Designing a nanobody against a Phenylobacterium cupin

A tryptophan on a loop near the start of the target chain is the landmark of this site, which also takes in a neighboring arginine, a strand and a proline-rich loop. The target is a cupin domain-containing protein from Phenylobacterium sp., possibly just one domain of it, and the binder is a 124-residue nanobody. Every structure and outcome here is a computer prediction, and none comes from an experiment.

Target sequence: MPAELTGDIDPTTAWPDNRFAPTANGTSCFVIEVPPDAPYTPPFMHSTETLDYLVVLRGEIYCVLEDGEVLLKTGDICVQRGARHAWSNRTSAPCLLFAVMIDGVSG

Starting nanobody: QVQLVESGGGSVQAGGSLRLSCAASGSVYRLNTMAWFRQAPGKGREGVAVIGFNTYYADAVKGRFTISQDNAKNTLYLQMNSLKPEDTAMYYCAATRTLLIPNGEVTEGRFSYWGQGTQVTVSS

The two are predicted to dock like this:
Amino acid sequence: MPAELTGDIDPTTAWPDNRFAPTANGTSCFVIEVPPDAPYTPPFMHSTETLDYLVVLRGEIYCVLEDGEVLLKTGDICVQRGARHAWSNRTSAPCLLFAVMIDGVSG
Amino acid sequence: QVQLVESGGGSVQAGGSLRLSCAASGSVYRLNTMAWFRQAPGKGREGVAVIGFNTYYADAVKGRFTISQDNAKNTLYLQMNSLKPEDTAMYYCAATRTLLIPNGEVTEGRFSYWGQGTQVTVSS
């Protein structure tokens, strides 16, 4: 379903039901800051019903999947299609990601 | 612009409860991380609870404090139970548009918008 283009709606006047997920049939974009992993903290596996485009703006980060993991370096793009994943920053500096999330349906 | 206004502070005996509120107004969409901080006299501001992608609580308040929100009212809450004299501080609501994933202590420098604070005093 194409995005609804309604120039009269100002989304800045209310909180969404989920702070980072888009509204139904909508999109959202924001910066994610992932600090270095805390000692002995297991990865926080999660999923969303969204198509996500992410780019590493600074640093590097592991995307931990149920069956493996992928290292993303500055400039790398990751596309998430609702898979369970976790972010693991194994460096000593924060990692920044730009994310676009597009409301999706499990098919 | 974003305005954050805290309320619900006051004096209470040890063991008591208070609920703090933070009303957000203005350009509140995509305030992706919100938090409560506190500052005791002569100390720096310390993170108490953070809500966004996941919820974080400082060790000193785990099990006693609960952060929550009411999206329809653009209001952040801090339910404080089993209060102790060491919880005495000025409590601040804070927000940022960056989605923070807290893996430990979250510092005040990560937040762009701040309220003026509400005083909580817990007596023995």
């Amino acid at each position: 379903m194409p995005a609804e283009l309604t120039g009269d709606i100002d989304p800045t006047t209310a909180w969404p039901d989920n702070r980072f997920a888009p509204t139904a049939n909508g999109t959202s974009c924001f910066v994610i800051e992932v600090p270095p992993d805390a000692p002995y903290t297991p990865p926080f596996m999660h999923s969303t019903e969204t198509l996500d485009y992410l780019v590493v703006l600074r640093g590097e980060i592991y995307c931990v999947l149920e069956d493996g993991e992928v290292l993303l370096k500055t400039g790398d793009i990751c596309v998430q299609r609702g898979a369970r994943h976790a972010w693991s920053n194994r460096t000593s500096a924060p990692c920044l990601l730009f994310a676009v999330m597009i409301d999706g349906v499990s098919g | 612009q974003v305005q954050l206004v805290e309320s619900g502070g006051g004096s209470v005996q040890a063991g008591g409860s208070l609920r703090l509120s933070c009303a957000a107004s203005g350009s509140v969409y995509r305030l992706n991380t919100m938090a409560w901080f506190r500052q005791a006299p002569g100390k720096g501001r310390e993170g108490v609870a953070v809500i966004g992608f996941n919820t974080y609580y400082a060790d000193a308040v785990k099990g006693r404090f609960t952060i929550s929100q009411d999206n329809a009212k653009n209001t952040l809450y801090l339910q404080m139970n089993s209060l102790k004299p060491e919880d005495t501080a000025m409590y601040y609501c804070a927000a940022t548009r960056t989605l923070l994933i807290p893996n430990g202590e979250v510092t005040e420098g990560r937040f762009s918008y701040w309220g003026q604070g509400t005083q909580v005093t817990v007596s023995s």

Numbering runs sequentially along each chain and follows no antibody scheme. At the start, the nanobody's CDR1 loop and framework surround the target's W15 and R19, while CDR2 rests on the target's F20, F44 and H46. CDR3 runs alongside the target strand at V31 to E33. Each trial mutates the baseline, the best design so far.

What does L31F/N32K/E105Y do to the starting nanobody? Predicted binding is improved, and this design becomes the baseline. In CDR1, F31 keeps the backbone hydrogen bond that L31 makes to target R19. N32 only grazes target R19 and F30, whereas the longer K32 hydrogen-bonds to the R19 backbone and lies against F30. Position 105 in CDR3 has no stable contact before or after. Elsewhere, binder N71 gains a hydrogen bond to target D17, and binder Y29 leaves target P11. The lysine is a plausible contributor, but the three mutations share the credit.

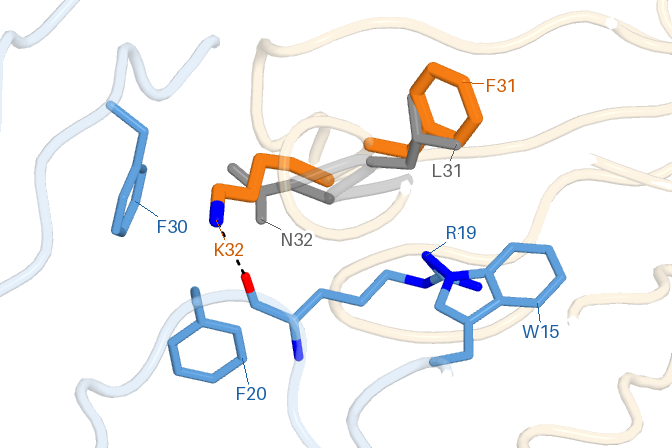
N32K and L31F near target W15, R19, F20 and F30, with old side chains in gray, new ones in orange and target residues in blue. Throughout, dashed lines are the polar contacts of just the one model drawn; only those that persist from model to model count as bonds in the text.

How does F53G/I101M fare? Predicted binding is essentially unchanged, so the baseline stays. Removing the ring at CDR2 position 53 gives up contact with target H46 and most of that with F20. In CDR3, M101 keeps the backbone pairing with target E33, but its side chain meets F20 and V34 instead of I32. The flexible methionine may make up for the missing ring, or both changes may matter little.

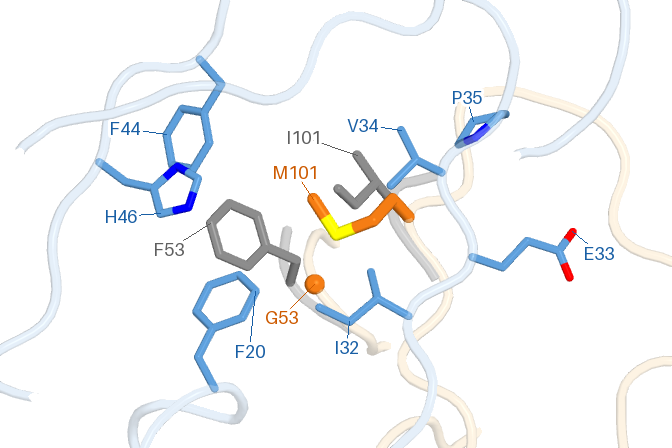
I101M and F53G with target F20, I32, E33, V34, F44 and H46.

What comes of T98L in CDR3? It is predicted to be tolerated, with no gain, and is not kept. Binder T98 touches target V31, I32 and E33, while leucine touches only V31. The threonine's hydroxyl and its extra contacts therefore seem to count for little in this baseline.

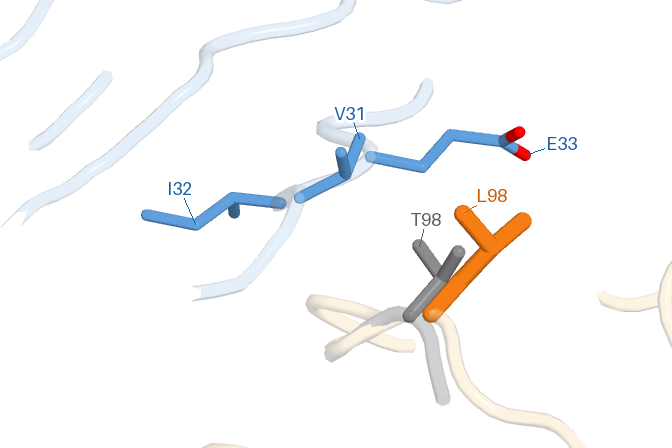
T98L beside target V31, I32 and E33.

What happens with T98V/L99Y/Y105L? Predicted affinity falls sharply, and the mutations are dropped. The nanobody can no longer be placed reliably, so only the old contacts offer clues. Binder L99 sits among target F20, F30 and I32, and its backbone hydrogen-bonds to that of V31 and E33. A larger, polar-tipped tyrosine may not fit this hydrophobic spot. Valine is close to threonine in shape and Y105 has no stable contact here, which makes L99Y the main suspect, though it is not tested alone.

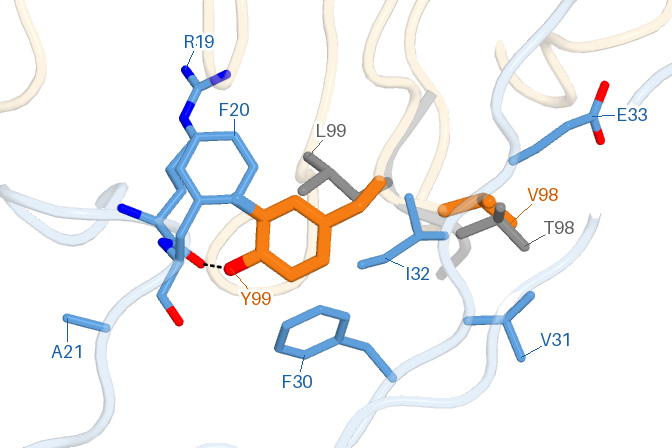
L99Y and T98V with target F20, F30, V31, I32 and E33.

What is the effect of L99W/Y105W/R110Y? The set is predicted to be severely damaging and is discarded. Again no dependable complex emerges. Tryptophan puts still more bulk where binder L99 meets target F20, F30 and I32, and tyrosine at CDR3 position 110 cannot form the arginine's salt bridge to target E33. Crowding at 99 would account for both this result and the previous one, but the accompanying mutations leave room for doubt.

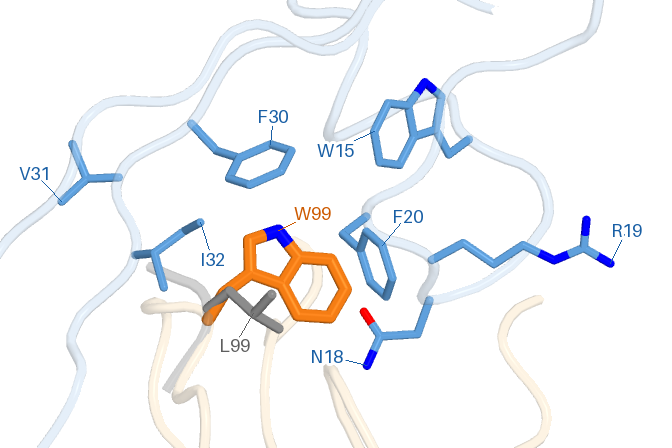
L99W among target F20, F30, V31 and I32.

Where does N54H/N103Q lead? Predicted affinity rises greatly, and the pair enters the baseline. In CDR2, N54 only brushes target F44, while the histidine ring settles against it. In CDR3, N103 touches target P35 and A38 and hydrogen-bonds to the P36 backbone. Glutamine, one carbon longer, lies along target V34, P35 and D37, hydrogen-bonds to D37 and the W87 backbone, and pairs its own backbone with that of A38. Binder L100 also gains contact with target P35, and T98 a hydrogen bond to E33. The glutamine's reach probably helps fasten CDR3 to this loop, although the histidine may contribute too.

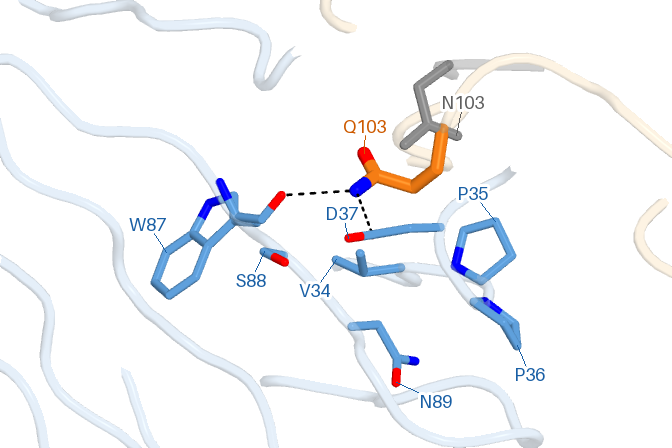
N103Q with target V34, P35, P36, D37 and W87, the old binder laid onto the new pose.

How does the design respond to I51H/G52K/G104S? Predicted binding is greatly reduced, with no trustworthy placement, and the baseline stands. In CDR2, I51 skims target R19, and G52 skims R19 and F20. G104 in CDR3 lies just by target A38 and T41. Glycines fit tight spaces and allow unusual backbone turns, so added side chains may crowd the interface or reshape the loops. A lysine near target R19 could also be repelled. These possibilities cannot be separated here.

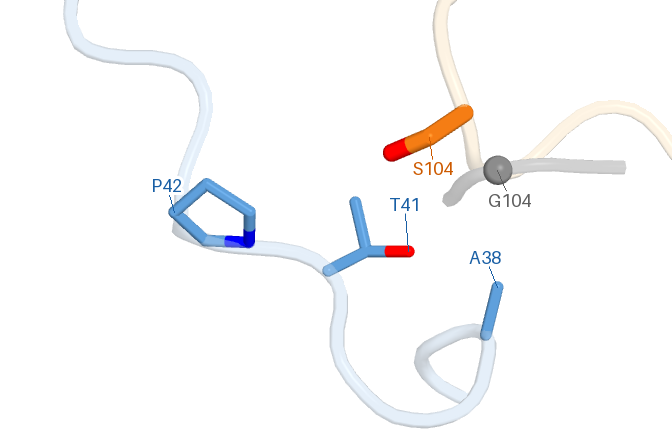
G104S near target A38, T41 and P42.

What does R110K do? Predicted affinity falls, so the mutation is left out. Like the arginine, binder K110 forms a salt bridge with target E33, and it also rests against that residue. Elsewhere, binder T98 loses its hydrogen bond to E33, L100 leaves target P35 and Y29 leaves target T13. The local contacts do not explain the drop, and keeping a charge pair is evidently no guarantee of an equal prediction.

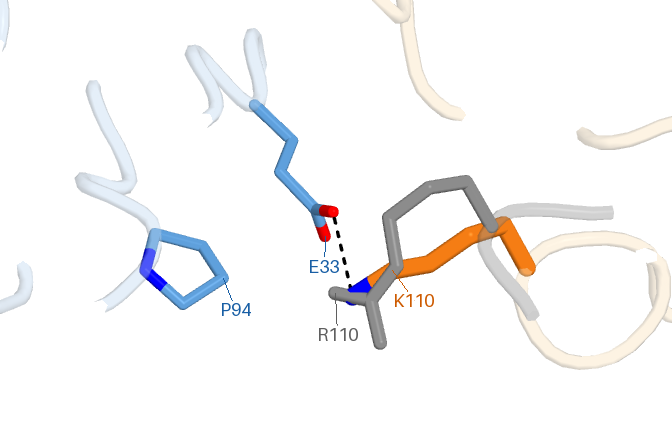
R110K with target E33 and P94.

And L99A? Predicted binding is reduced, and leucine stays. Alanine still touches target F20, F30 and I32 and keeps the backbone pairing with V31 and E33. Farther off, binder F53 loses contact with target F44, and Q103 no longer lies against D37. A lone methyl group probably fills the hydrophobic spot less completely, even though it has the same neighbors.

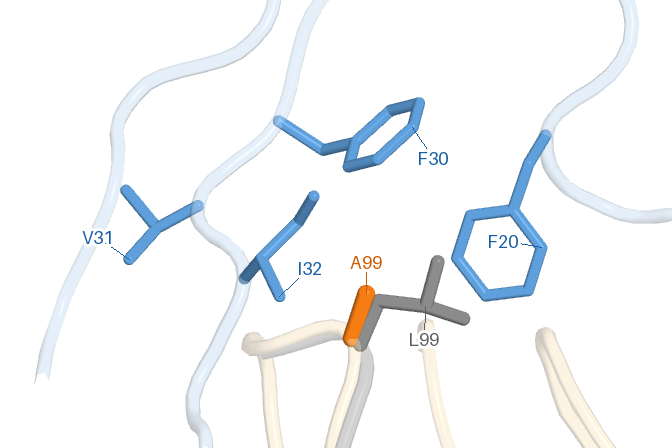
L99A among target F20, F30, V31 and I32.

What follows from L100A/Y105F in CDR3? The pair is predicted to be highly damaging and is not adopted. The variant has no reliable bound position. In the baseline, binder L100 covers target E33 and P35, and Y105 now lies on P35, P36 and A38 with a hydrogen bond to the P36 backbone. Alanine removes hydrophobic surface and phenylalanine removes the tyrosine's hydroxyl. Either loss, or both, could loosen the hold on the proline-rich loop.

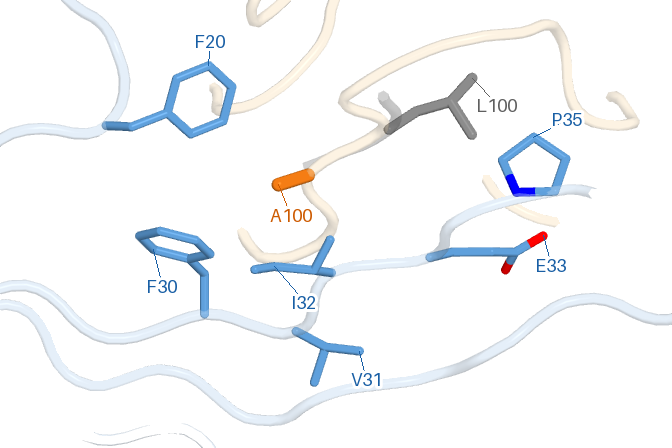
L100A with target I32, E33 and P35.

How does K32N/Q103Y/Y105P turn out? Predicted affinity falls, and the baseline is retained. Binder N32 makes the same contacts with target R19 and F30 as the lysine, so the visible losses lie mainly in CDR3. Y103 touches only target P35, giving up the glutamine's bonds to D37, A38 and W87, and P105 makes no lasting contact. Binder H54 also leaves target F44. The lost grip on the loop is a likely cause, despite new contacts from CDR1, CDR2 and the framework.

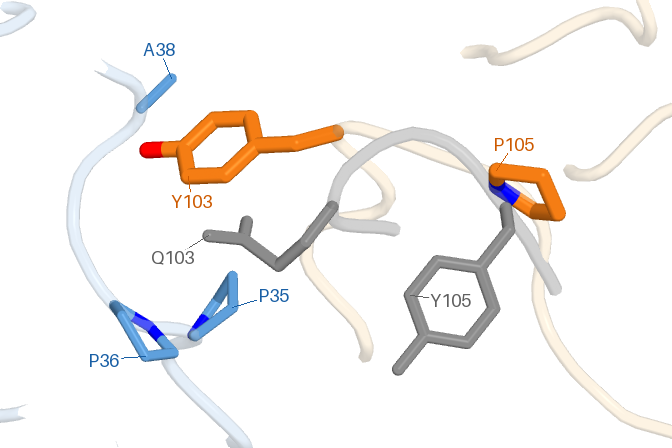
Q103Y and Y105P with target P35, P36 and A38, the old binder laid onto the new pose.

What is the outcome of G52S/F53P/I101P? Predicted binding drops steeply, no credible complex is found, and the set is rejected. Binder I101 lies against target I32 and V34 and pairs its backbone with E33. Proline has no backbone NH and bends the chain, so it could disrupt that pairing. In CDR2, the mutations remove the ring that meets target F20, F44 and H46 and add a side chain beside R19. Since the earlier F53G/I101M is tolerated, backbone distortion or crowding seems a likelier cause than the lost ring alone.

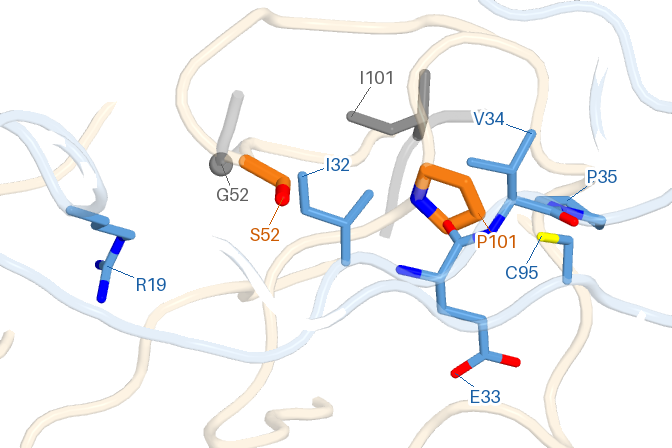
I101P and G52S with target R19, I32, E33, V34 and P35, the variant laid onto the earlier design's pose.

What about R110S? It is predicted to be advantageous and joins the baseline. Binder S110 replaces the salt bridge to target E33 with a hydrogen bond, while binder T98 loses its own bond to E33. A positive charge is thus not needed here. A short polar side chain may fit with less cost than a long, flexible arginine or lysine, though the contacts alone do not show why.

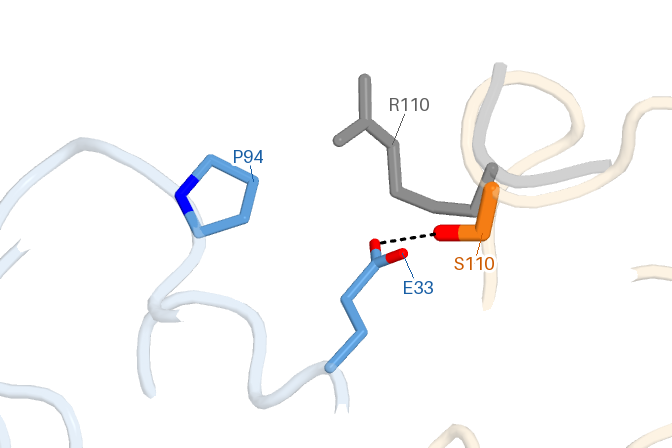
R110S with target E33 and P94.

What does L100F/Y105T bring? Predicted affinity falls a long way, with no well-defined complex, and neither mutation is kept. A rigid ring may sit poorly where binder L100 meets target E33 and P35. Threonine has a hydroxyl but is probably too short to copy binder Y105, which spans target P36 and A38 and bonds to the P36 backbone. As with L100A/Y105F, both positions change together, so the cause cannot be assigned to one.

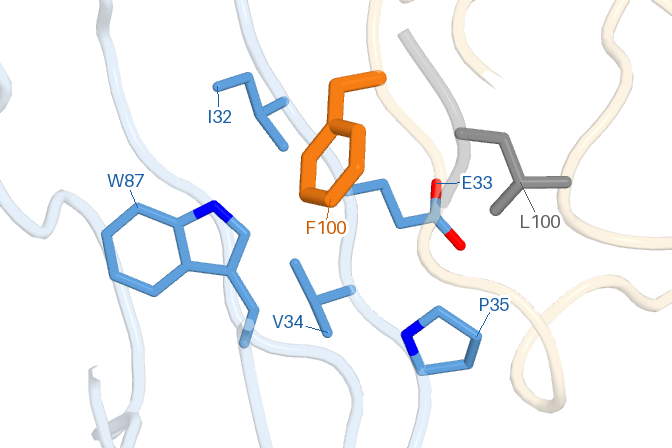
L100F with target I32, E33, V34 and P35, the variant laid onto the earlier design's pose.

How does L99I compare with the baseline? Predicted binding is reduced, and the leucine remains. Isoleucine keeps the contacts with target F20, F30 and I32 and the same backbone pairing. Nearby, binder K32 leaves target F30 and M34 leaves R19, while Q103 trades contact with V34 for a bond to the P35 backbone. Isoleucine matches leucine in size but branches closer to the backbone. Together with the alanine and aromatic variants, this suggests that the spot selects for shape as well as volume.

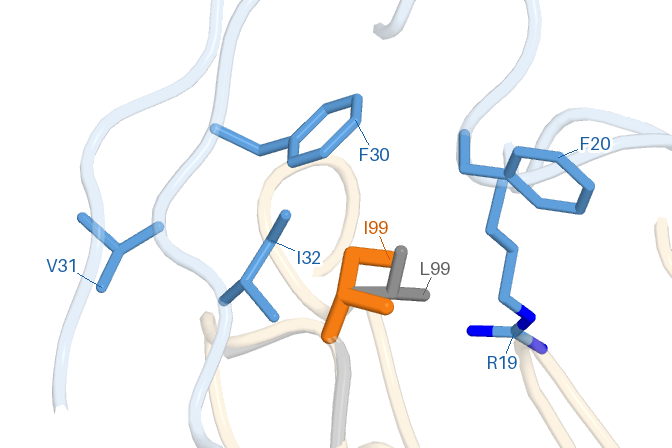
L99I among target R19, F20, F30, V31 and I32.

What results from Y29R/K32D in CDR1? The pair is predicted to be very damaging and is set aside. Binder Y29 rests on target T12, but R29 finds no stable partner. D32 has a backbone hydrogen bond with target R19, yet forms no salt bridge with it and loses the contact with F30. Binder A24 and V28 both come away from target W15, and binder R30 now sits close to the like-charged R19. CDR1 seems to shift out of place, and either mutation could be responsible.

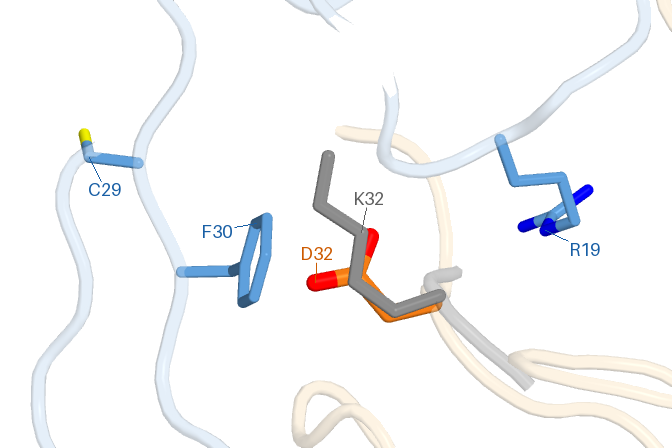
K32D beside target R19, C29 and F30.

The best design overall carries L31F/N32K/N54H/N103Q/E105Y/R110S. Its predicted binding is far better than that of the starting nanobody, and its interface is modelled with confidence.

Final nanobody: QVQLVESGGGSVQAGGSLRLSCAASGSVYRFKTMAWFRQAPGKGREGVAVIGFHTYYADAVKGRFTISQDNAKNTLYLQMNSLKPEDTAMYYCAATRTLLIPQGYVTEGSFSYWGQGTQVTVSS

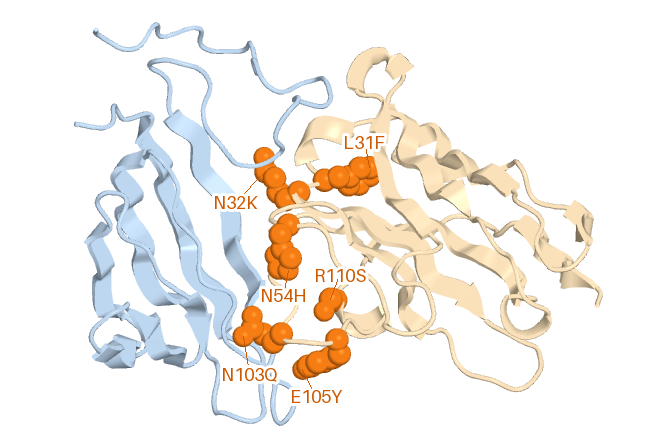
The whole final complex, with the target in pale blue, the binder in pale orange and the side chains that differ from the start as orange spheres.

What does this target want from a binder? The predictions favor a CDR3 whose backbone pairs with target V31 and E33 through positions 99 and 101. The clearest side-chain preference is leucine at 99, set among target F20, F30 and I32. Position 101 suits a hydrophobic residue that preserves the pairing, and 98 accepts threonine or leucine. At 110, a small serine bonded to target E33 is favored over arginine or lysine.

On evidence from combined mutations, the predictions also favor binder L100, Q103 and Y105 around the target loop from P35 to A38, supplying hydrophobic cover and far-reaching hydrogen bonds. The same holds for binder H54 against target F44, and for Y29, F31 and K32 in a CDR1 that stays close to target W15 and R19. Binder A24, V28, M34, Q69, N71 and N74 enclose W15, though none of them is varied here.

The predictions argue against a smaller or differently branched residue at binder position 99. Less certainly, they also disfavor aromatic rings at 99, prolines in the contacting loops, replacing the glycines at 52 and 104, and the charge changes of Y29R/K32D.